# An antibody Fv against 7,8-dihydroneopterin aldolase

The starting design is an antibody Fv that sits, mainly through its heavy chain, on a helical face of bacterial 7,8-dihydroneopterin aldolase. Nothing here has been measured: the structures and outcomes all come from a predictive model.

Target: MDKIVIDAIQFHGYHGVSVSERELGQKYEVDIKVGTTNGAFNLKTAGQKDDLKLTLDYAQVVDVVIEIGTQHSYQLFETLANKIAQSILHQFSATEVWVRVKKLSPPIEAEVNFAGVEIYRNKP

Starting design, with each chain numbered sequentially: VH: EVQLVESGGGLVKPGGSLRLSCAASGFSIGTRTMHWVRQAPGKGLEWVSSISVVDDTTYYADSVKGRFTISRDNSGNSLFLQMNSLRVEDTAVYYCARNILVLDDGFYVPYSDNWGQGTLVTVSS VL: QSVLTQTPSASGTPGQRVTISCSGSRSNGRRDIFYWFQQFPGAAPQLLIYRNDLRPSGVPARFSGSKSDTSASLAISGLRSEDEAHYYCAAYDSSFNRWVFGGGTKVTVL

Predicted starting complex, target first:
């Protein structure tokens, strides 16, 4: 299945349950894959006709992710991921979406590269 | 190039209704939170309503809640404001505005603050 | 609900420095982030300063923003006749997805 892939969308966000996470924030990284088969756009046809109107404008997907990530404050990164996924499905008329949200400085004592969630959503 | 063009303003009697339209070009209207902001003659800016990019949740100023309805049509790339039970104090220029979007590191997405030129609504007996 | 209080007017002669103040309350425990808009008569507002002190492309360096606690300031150095306009501070209330505007400052060039 053809997908539009957007890797490592970075922003500073204020998500979490602790006061420091909600007031100081941290850097987030979001990965997106958007399914286009059987949906509002067709990557095969867009590629054959070189027609921007037949594909997903990935710059606008990035804008959606950044707006949700920077101008909202959710307690759970599961909620953040779900809000991103539902917005992409609705606003772009996509059929499926993969979202991976990463806290790059999670407030844990162990050394980790990130803590995060990965979700998949679709339209029946 | 991003453009927002408002229309539908005019003269209406108190208690009347108007529907404002905002035609968007250069971006898909569903991909950003959108606002209506108004300015009464000789007065400052007043936020009226917004529709969220997240889930199309709508928000209203207390002064218009229950009387005004914001909506958008993604296929027609347009934003709307239905104004019912209009009052003299609703007299203003109404602006359609796209929400501001800026990255923390100074890498800025261009044109995140676009406003239309406004449409005048006059409520007078 | 948050309220932004602005200096109602300011004036200066060409070349002078004019400072406009804006004060508000902290909303929802978050840091206040201030924006400034410039509005000429008969025109829509235009973004002048974002995120307290950053200038969009095309805004002259003589416009500068600053922030202290819950207050923001806009300074216009080297005042010019074309700077005569209304200036609005604004903040975004994320709890209600809305903008809050100050009452505006009329800057007059004498």
């Amino acid at each position: 299945m053809d997908k539009i892939v957007i890797d490592a969308i970075q922003f500073h966000g204020y998500h979490g349950v602790s006061v420091s996470e909600r007031e100081l924030g941290q850097k987030y990284e979001v990965d997106i894959k958007v399914g286009t088969t059987n949906g509002a756009f067709n990557l095969k046809t867009a590629g054959q006709k070189d027609d921007l109107k037949l594909t997903l404008d990935y710059a606008q997907v990035v804008d959606v992710v950044i707006e949700i990530g920077t101008q909202h404050s959710y307690q759970l990164f599961e909620t953040l991921a779900n809000k991103i996924a539902q917005s992409i499905l609705h606003q772009f008329s996509a059929t499926e979406v993969w979202v991976r949200v990463k806290k790059l400085s999670p407030p844990i004592e162990a050394e980790v590269n990130f803590a995060g969630v990965e979700i998949y959503r679709n339209k029946p | 190039e991003v453009q927002l063009v408002e229309s539908g303003g005019g003269l209406v009697k108190p208690g009347g209704s108007l529907r404002l339209s905002c035609a968007a070009s250069g971006f898909s209207i569903g991909t950003r939170t959108m606002h209506w902001v108004r300015q009464a003659p000789g007065k400052g800016l007043e936020w009226v309503s917004s529709i969220s990019v997240v889930d199309d949740t709508t928000y209203y100023a207390d002064s218009v809640k229950g009387r005004f309805t914001i909506s958008r049509d993604n296929s027609g790339n347009s934003l709307f404001l239905q104004m019912n039970s209009l009052r003299v104090e609703d007299t203003a220029v109404y602006y359609c505005a796209r929400n501001i979007l800026v990255l923390d590191d100074g890498f800025y997405v261009p044109y995140s603050d676009n406003w239309g030129q406004g449409t005048l609504v006059t409520v007078s007996s | 609900q948050s309220v932004l209080t602005q200096t109602p007017s300011a004036s200066g002669t060409p070349g002078q420095r004019v400072t406009i103040s804006c004060s508000g309350s902290r909303s929802n425990g978050r840091r206040d982030i201030f924006y400034w808009f410039q509005q000429f008569p008969g025109a829509a507002p235009q973004l002048l300063i974002y995120r307290n002190d950053l200038r969009p492309s095309g805004v002259p360096a003589r416009f500068s923003g600053s922030k202290s606690d819950t207050s923001a300031s806009l300074a216009i150095s080297g005042l010019r006749s074309e700077d005569e306009a209304h200036y609005y501070c604004a903040a975004y209330d994320s709890s209600f997805n809305r903008w809050v505007f100050g009452g505006g400052t009329k800057v007059t060039v004498l």

CDR-H1 and CDR-H3 meet the target helix running from Q60 to Q71, and both bond to its E67. CDR-H2 reaches target K83, S87, H90 and Q91, while CDR-L1 touches target Y14. Each variant is made from the incumbent, the best design so far, and compared with it.

1. Heavy-chain V54W has a large negative predicted effect. In CDR-H2, the valine rests against target I68, H72 and K83, whereas the tryptophan variant finds no reliable pose. The indole is probably too bulky for this site. The starting design remains the incumbent.

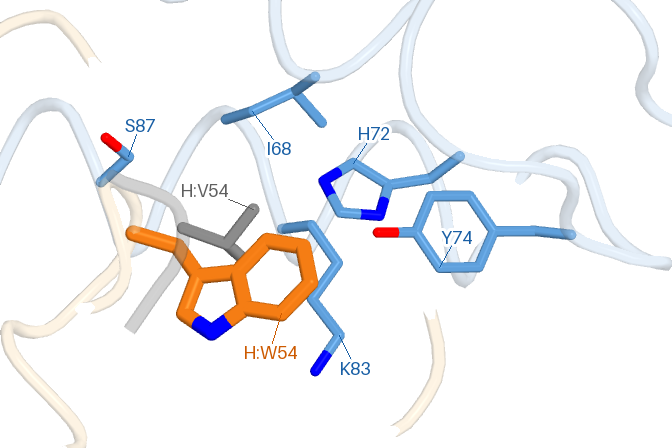
Heavy-chain V54W near target I68, H72 and K83, with the old side chain gray, the new one orange and target residues blue. In every panel, a dashed line is a polar contact in that particular model; the text goes by what most predictions agree on, which may be fewer bonds.

2. With heavy-chain R32V, predicted binding is weaker. This CDR-H1 arginine forms a salt bridge with target E67, which valine can only lean against. Heavy-chain S28 and T31 also lose hydrogen bonds to target Q60. The acidic surface seems to favor a positive charge, and R32 stays.

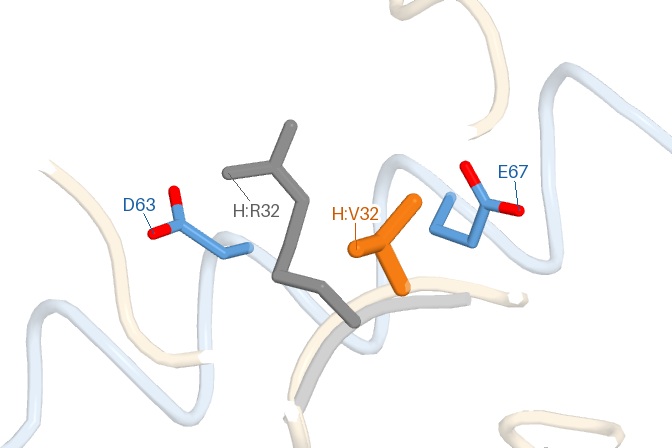
Heavy-chain R32V beside target D63 and E67.

3. Heavy-chain D104N leaves predicted binding about the same. Aspartate and asparagine are similar in shape, and either lies against target H12 from CDR-H3, so the charge appears to matter little. The incumbent is unchanged.

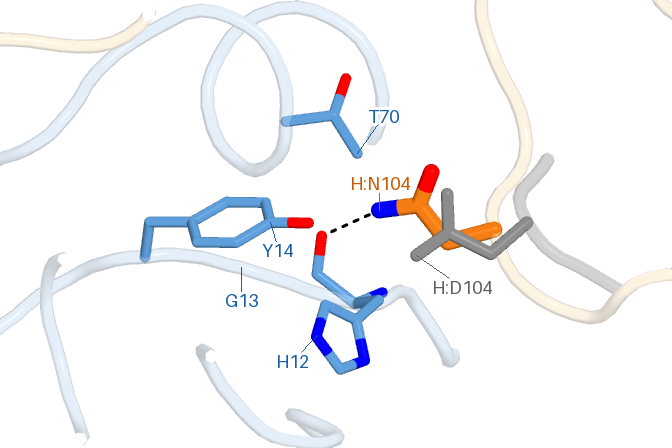
Heavy-chain D104N with target H12, Y14 and T70.

4. For heavy-chain G30S, the predicted effect is negative. Both residues only graze target Q91, but hydrogen bonds disappear between the heavy-chain S28 backbone and target Q60, and between heavy-chain N74 and target Q91. Glycine may allow a CDR-H1 conformation that serine resists, and it is retained.

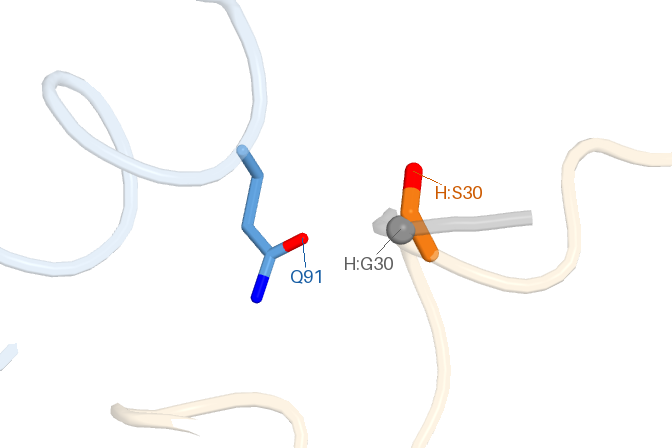
Heavy-chain G30S near target Q91.

5. Heavy-chain T33K/L101R makes predicted binding much weaker. In the incumbent, T33 of CDR-H1 hydrogen-bonds to target E67, and L101 of CDR-H3 lies against target D63, I66 and E67. The variant has no dependable pose. Long, charged side chains may not fit here despite the nearby acids, though neither edit can be blamed alone. Both are dropped.

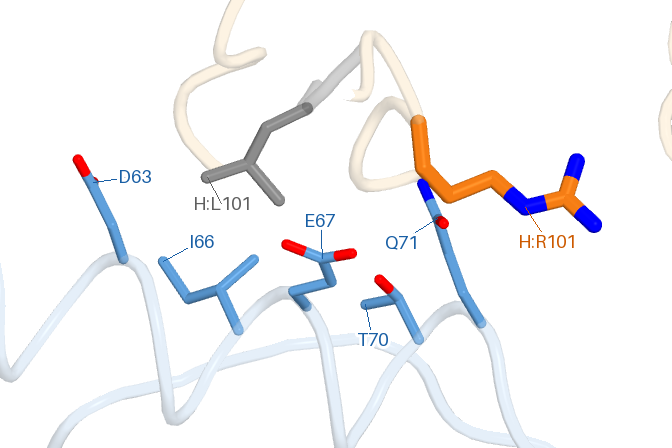
Heavy-chain L101R near target D63, I66 and E67, with the variant laid onto the earlier design's pose.

6. The predicted effect of heavy-chain S52R/L101K is strongly negative. S52 in CDR-H2 only brushes target H72 and Q91, while L101 lies on the helix, and with both replaced the model cannot place the antibody with confidence. Crowding or burial of charge could be responsible at either position. The incumbent stands.

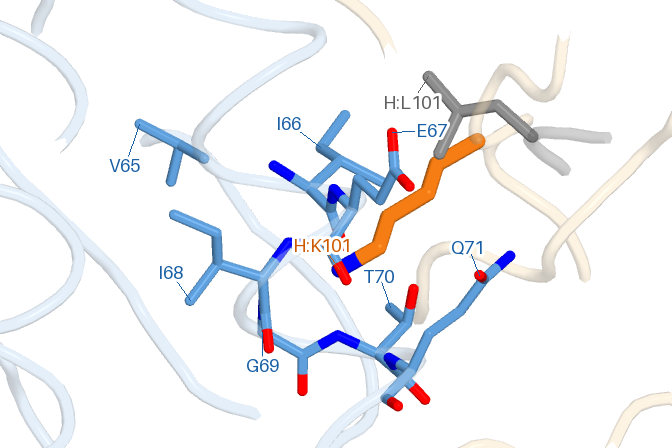
Heavy-chain L101K near target I66, E67 and Q71, with the variant laid onto the earlier design's pose.

7. Heavy-chain R32H/V109Y gives weaker predicted binding. The shorter, largely neutral histidine touches target D63 but gives up the salt bridge to E67, and hydrogen bonds to target Q60 are lost. Neither residue at CDR-H3 position 109 keeps contact with the target. The resemblance to R32V points to the missing arginine, although V109Y may contribute. Neither edit is kept.

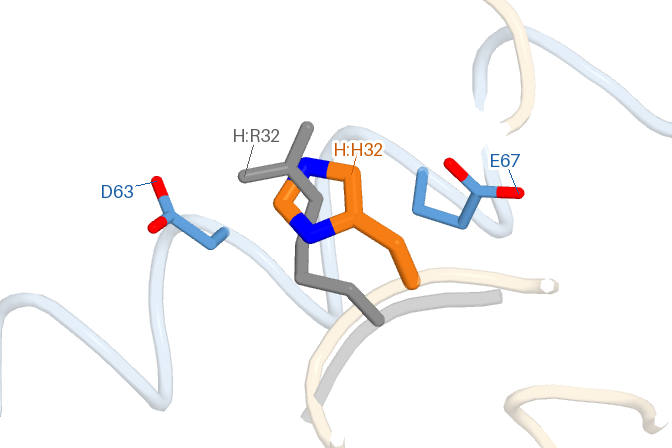
Heavy-chain R32H beside target D63 and E67.

8. Light-chain N97Y has a negative predicted effect. The CDR-L3 asparagine scarcely reaches target H72, and tyrosine settles against it, but the heavy-chain S28 backbone loses its hydrogen bond to target Q60. The added contact may come at the expense of fit elsewhere, and N97 remains.

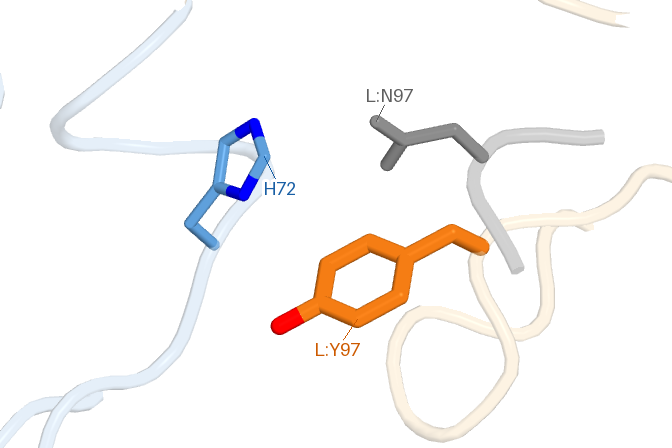
Light-chain N97Y next to target H72.

9. With heavy-chain L101Y, predicted binding is stronger. Leucine lies against target D63, I66 and E67; tyrosine lies against E67 and Q71 and hydrogen-bonds to E67. Heavy-chain R32 moves its salt bridge from target E67 to D63, heavy-chain F107 gains contact with target H12, and heavy-chain N99 loses its bonds to target E67 and Q71. An uncharged ring that can both pack and hydrogen-bond seems to suit this polar helix face. The variant becomes the incumbent.

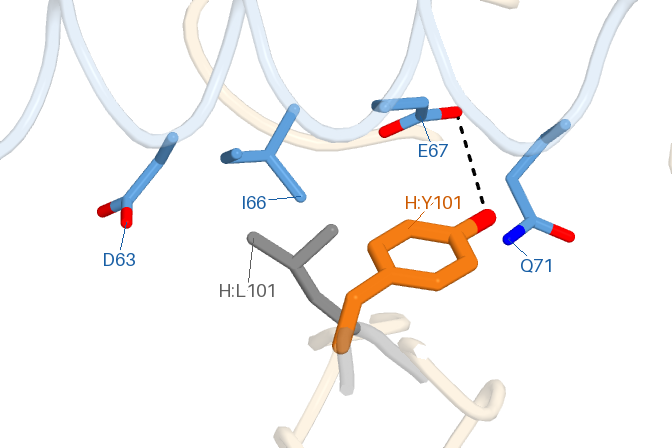
Heavy-chain L101Y among target D63, I66, E67 and Q71.

10. For heavy-chain V54I, predicted binding is weaker. Isoleucine touches the same target residues as valine, I68, H72 and K83, while a hydrogen bond from light-chain S94 to target Q71 is lost. The contacts offer no clear explanation, but together with V54W the result suggests little spare room. Valine stays.

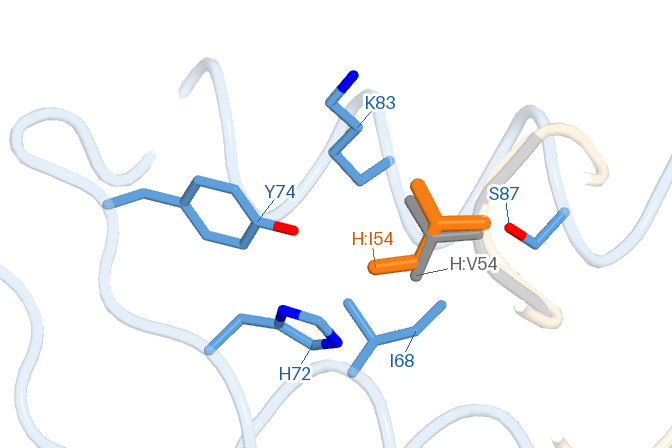
Heavy-chain V54I near target I68, H72 and K83.

11. Heavy-chain S28T/light-chain R51S has a positive predicted effect. In CDR-H1, threonine keeps the backbone hydrogen bond to target Q60 but not serine's side-chain bond. Position 51 in CDR-L2 has no lasting target contact before or after, and light-chain S94 loses its bond to target Q71. The contacts do not account for the gain, and neither edit can be credited alone. Both join L101Y in the new incumbent.

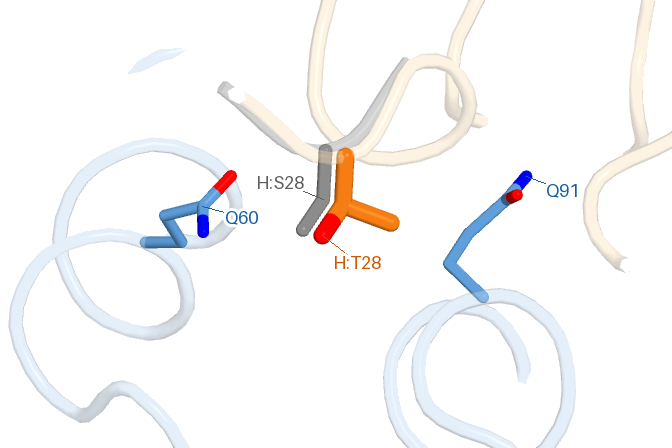
Heavy-chain S28T with target Q60 and Q91.

12. Light-chain S94P leaves predicted binding essentially unchanged. Serine and proline alike only skim target Q71, so this CDR-L3 position appears to tolerate losing its hydroxyl. The edit is not carried forward.

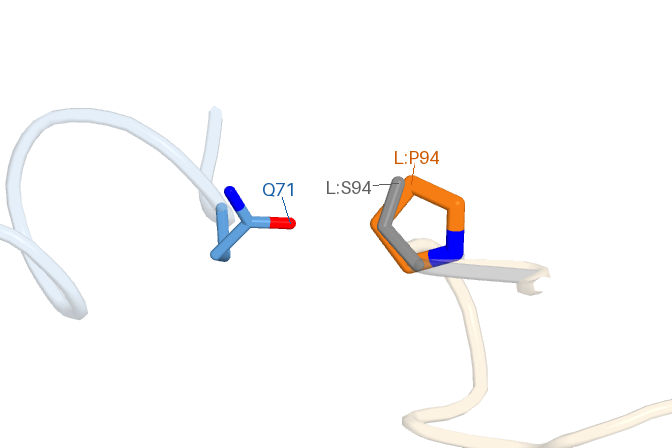
Light-chain S94P near target Q71.

13. Heavy-chain P110A makes predicted binding far weaker. The CDR-H3 proline has no persistent target contact, whereas alanine meets target Q71 in a shifted pose. New hydrogen bonds form to target E67, Q71 and H72, but heavy-chain T28 and T31 lose theirs to target Q60, and heavy-chain R32 no longer rests against target D63. Proline's rigid ring probably holds the loop in shape, and it is retained.

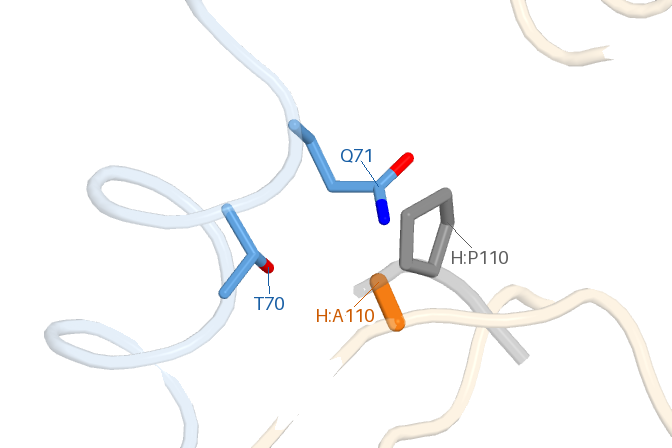
Heavy-chain P110A near target T70 and Q71, with the old binder laid onto the new pose.

14. The predicted effect of heavy-chain I100G is negative. The isoleucine has no stable target contact in the incumbent. Glycine gains a backbone hydrogen bond to target Q71, while heavy-chain D56 loses its bond to target H90. Removing the side chain may loosen CDR-H3, and the incumbent keeps I100.

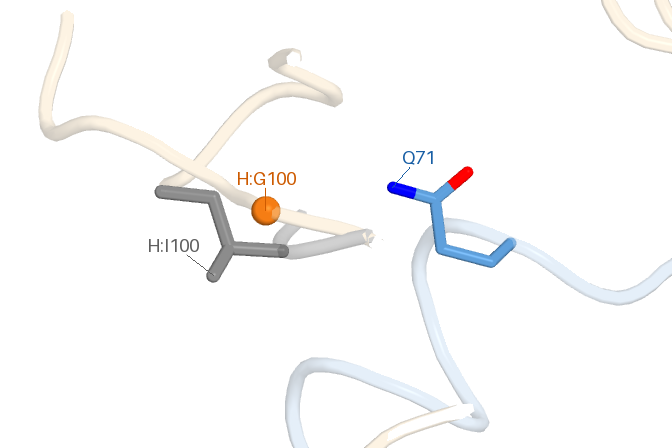
Heavy-chain I100G near target Q71, with the old binder laid onto the new pose.

The best design overall is variant 11, carrying heavy-chain S28T/L101Y and light-chain R51S. Its predicted binding is stronger than that of the starting design, and its interface is modelled with moderate confidence.

Final design: VH: EVQLVESGGGLVKPGGSLRLSCAASGFTIGTRTMHWVRQAPGKGLEWVSSISVVDDTTYYADSVKGRFTISRDNSGNSLFLQMNSLRVEDTAVYYCARNIYVLDDGFYVPYSDNWGQGTLVTVSS VL: QSVLTQTPSASGTPGQRVTISCSGSRSNGRRDIFYWFQQFPGAAPQLLIYSNDLRPSGVPARFSGSKSDTSASLAISGLRSEDEAHYYCAAYDSSFNRWVFGGGTKVTVL

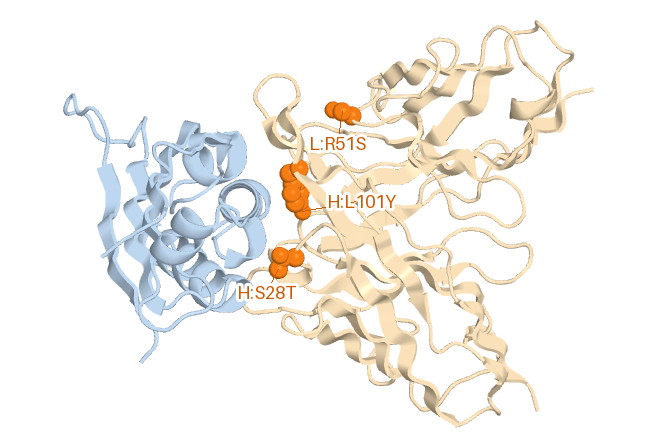
The final complex, with the target pale blue, the binder pale orange and side chains that differ from the start as orange spheres.

The predictions favor a binder whose heavy chain grips the target's acidic helix, with arginine at 32 for D63 and tyrosine at 101 for E67 and Q71. Small hydroxyl-bearing residues at heavy-chain 31 and 33 bond to target Q60 and E67, and the backbone at 28 also holds Q60. In CDR-H2, a compact valine at 54 fits against target I68 and H72, while aspartates at 55 and 56, though not varied, meet target K83, H90 and Q91.

The predictions also favor keeping heavy-chain G30, I100 and P110, probably for loop shape. They disfavor extra bulk at heavy-chain 54 or light-chain 97, paired basic substitutions at heavy-chain 33 and 101 or 52 and 101, and new contacts that come at the cost of the hold on target Q60.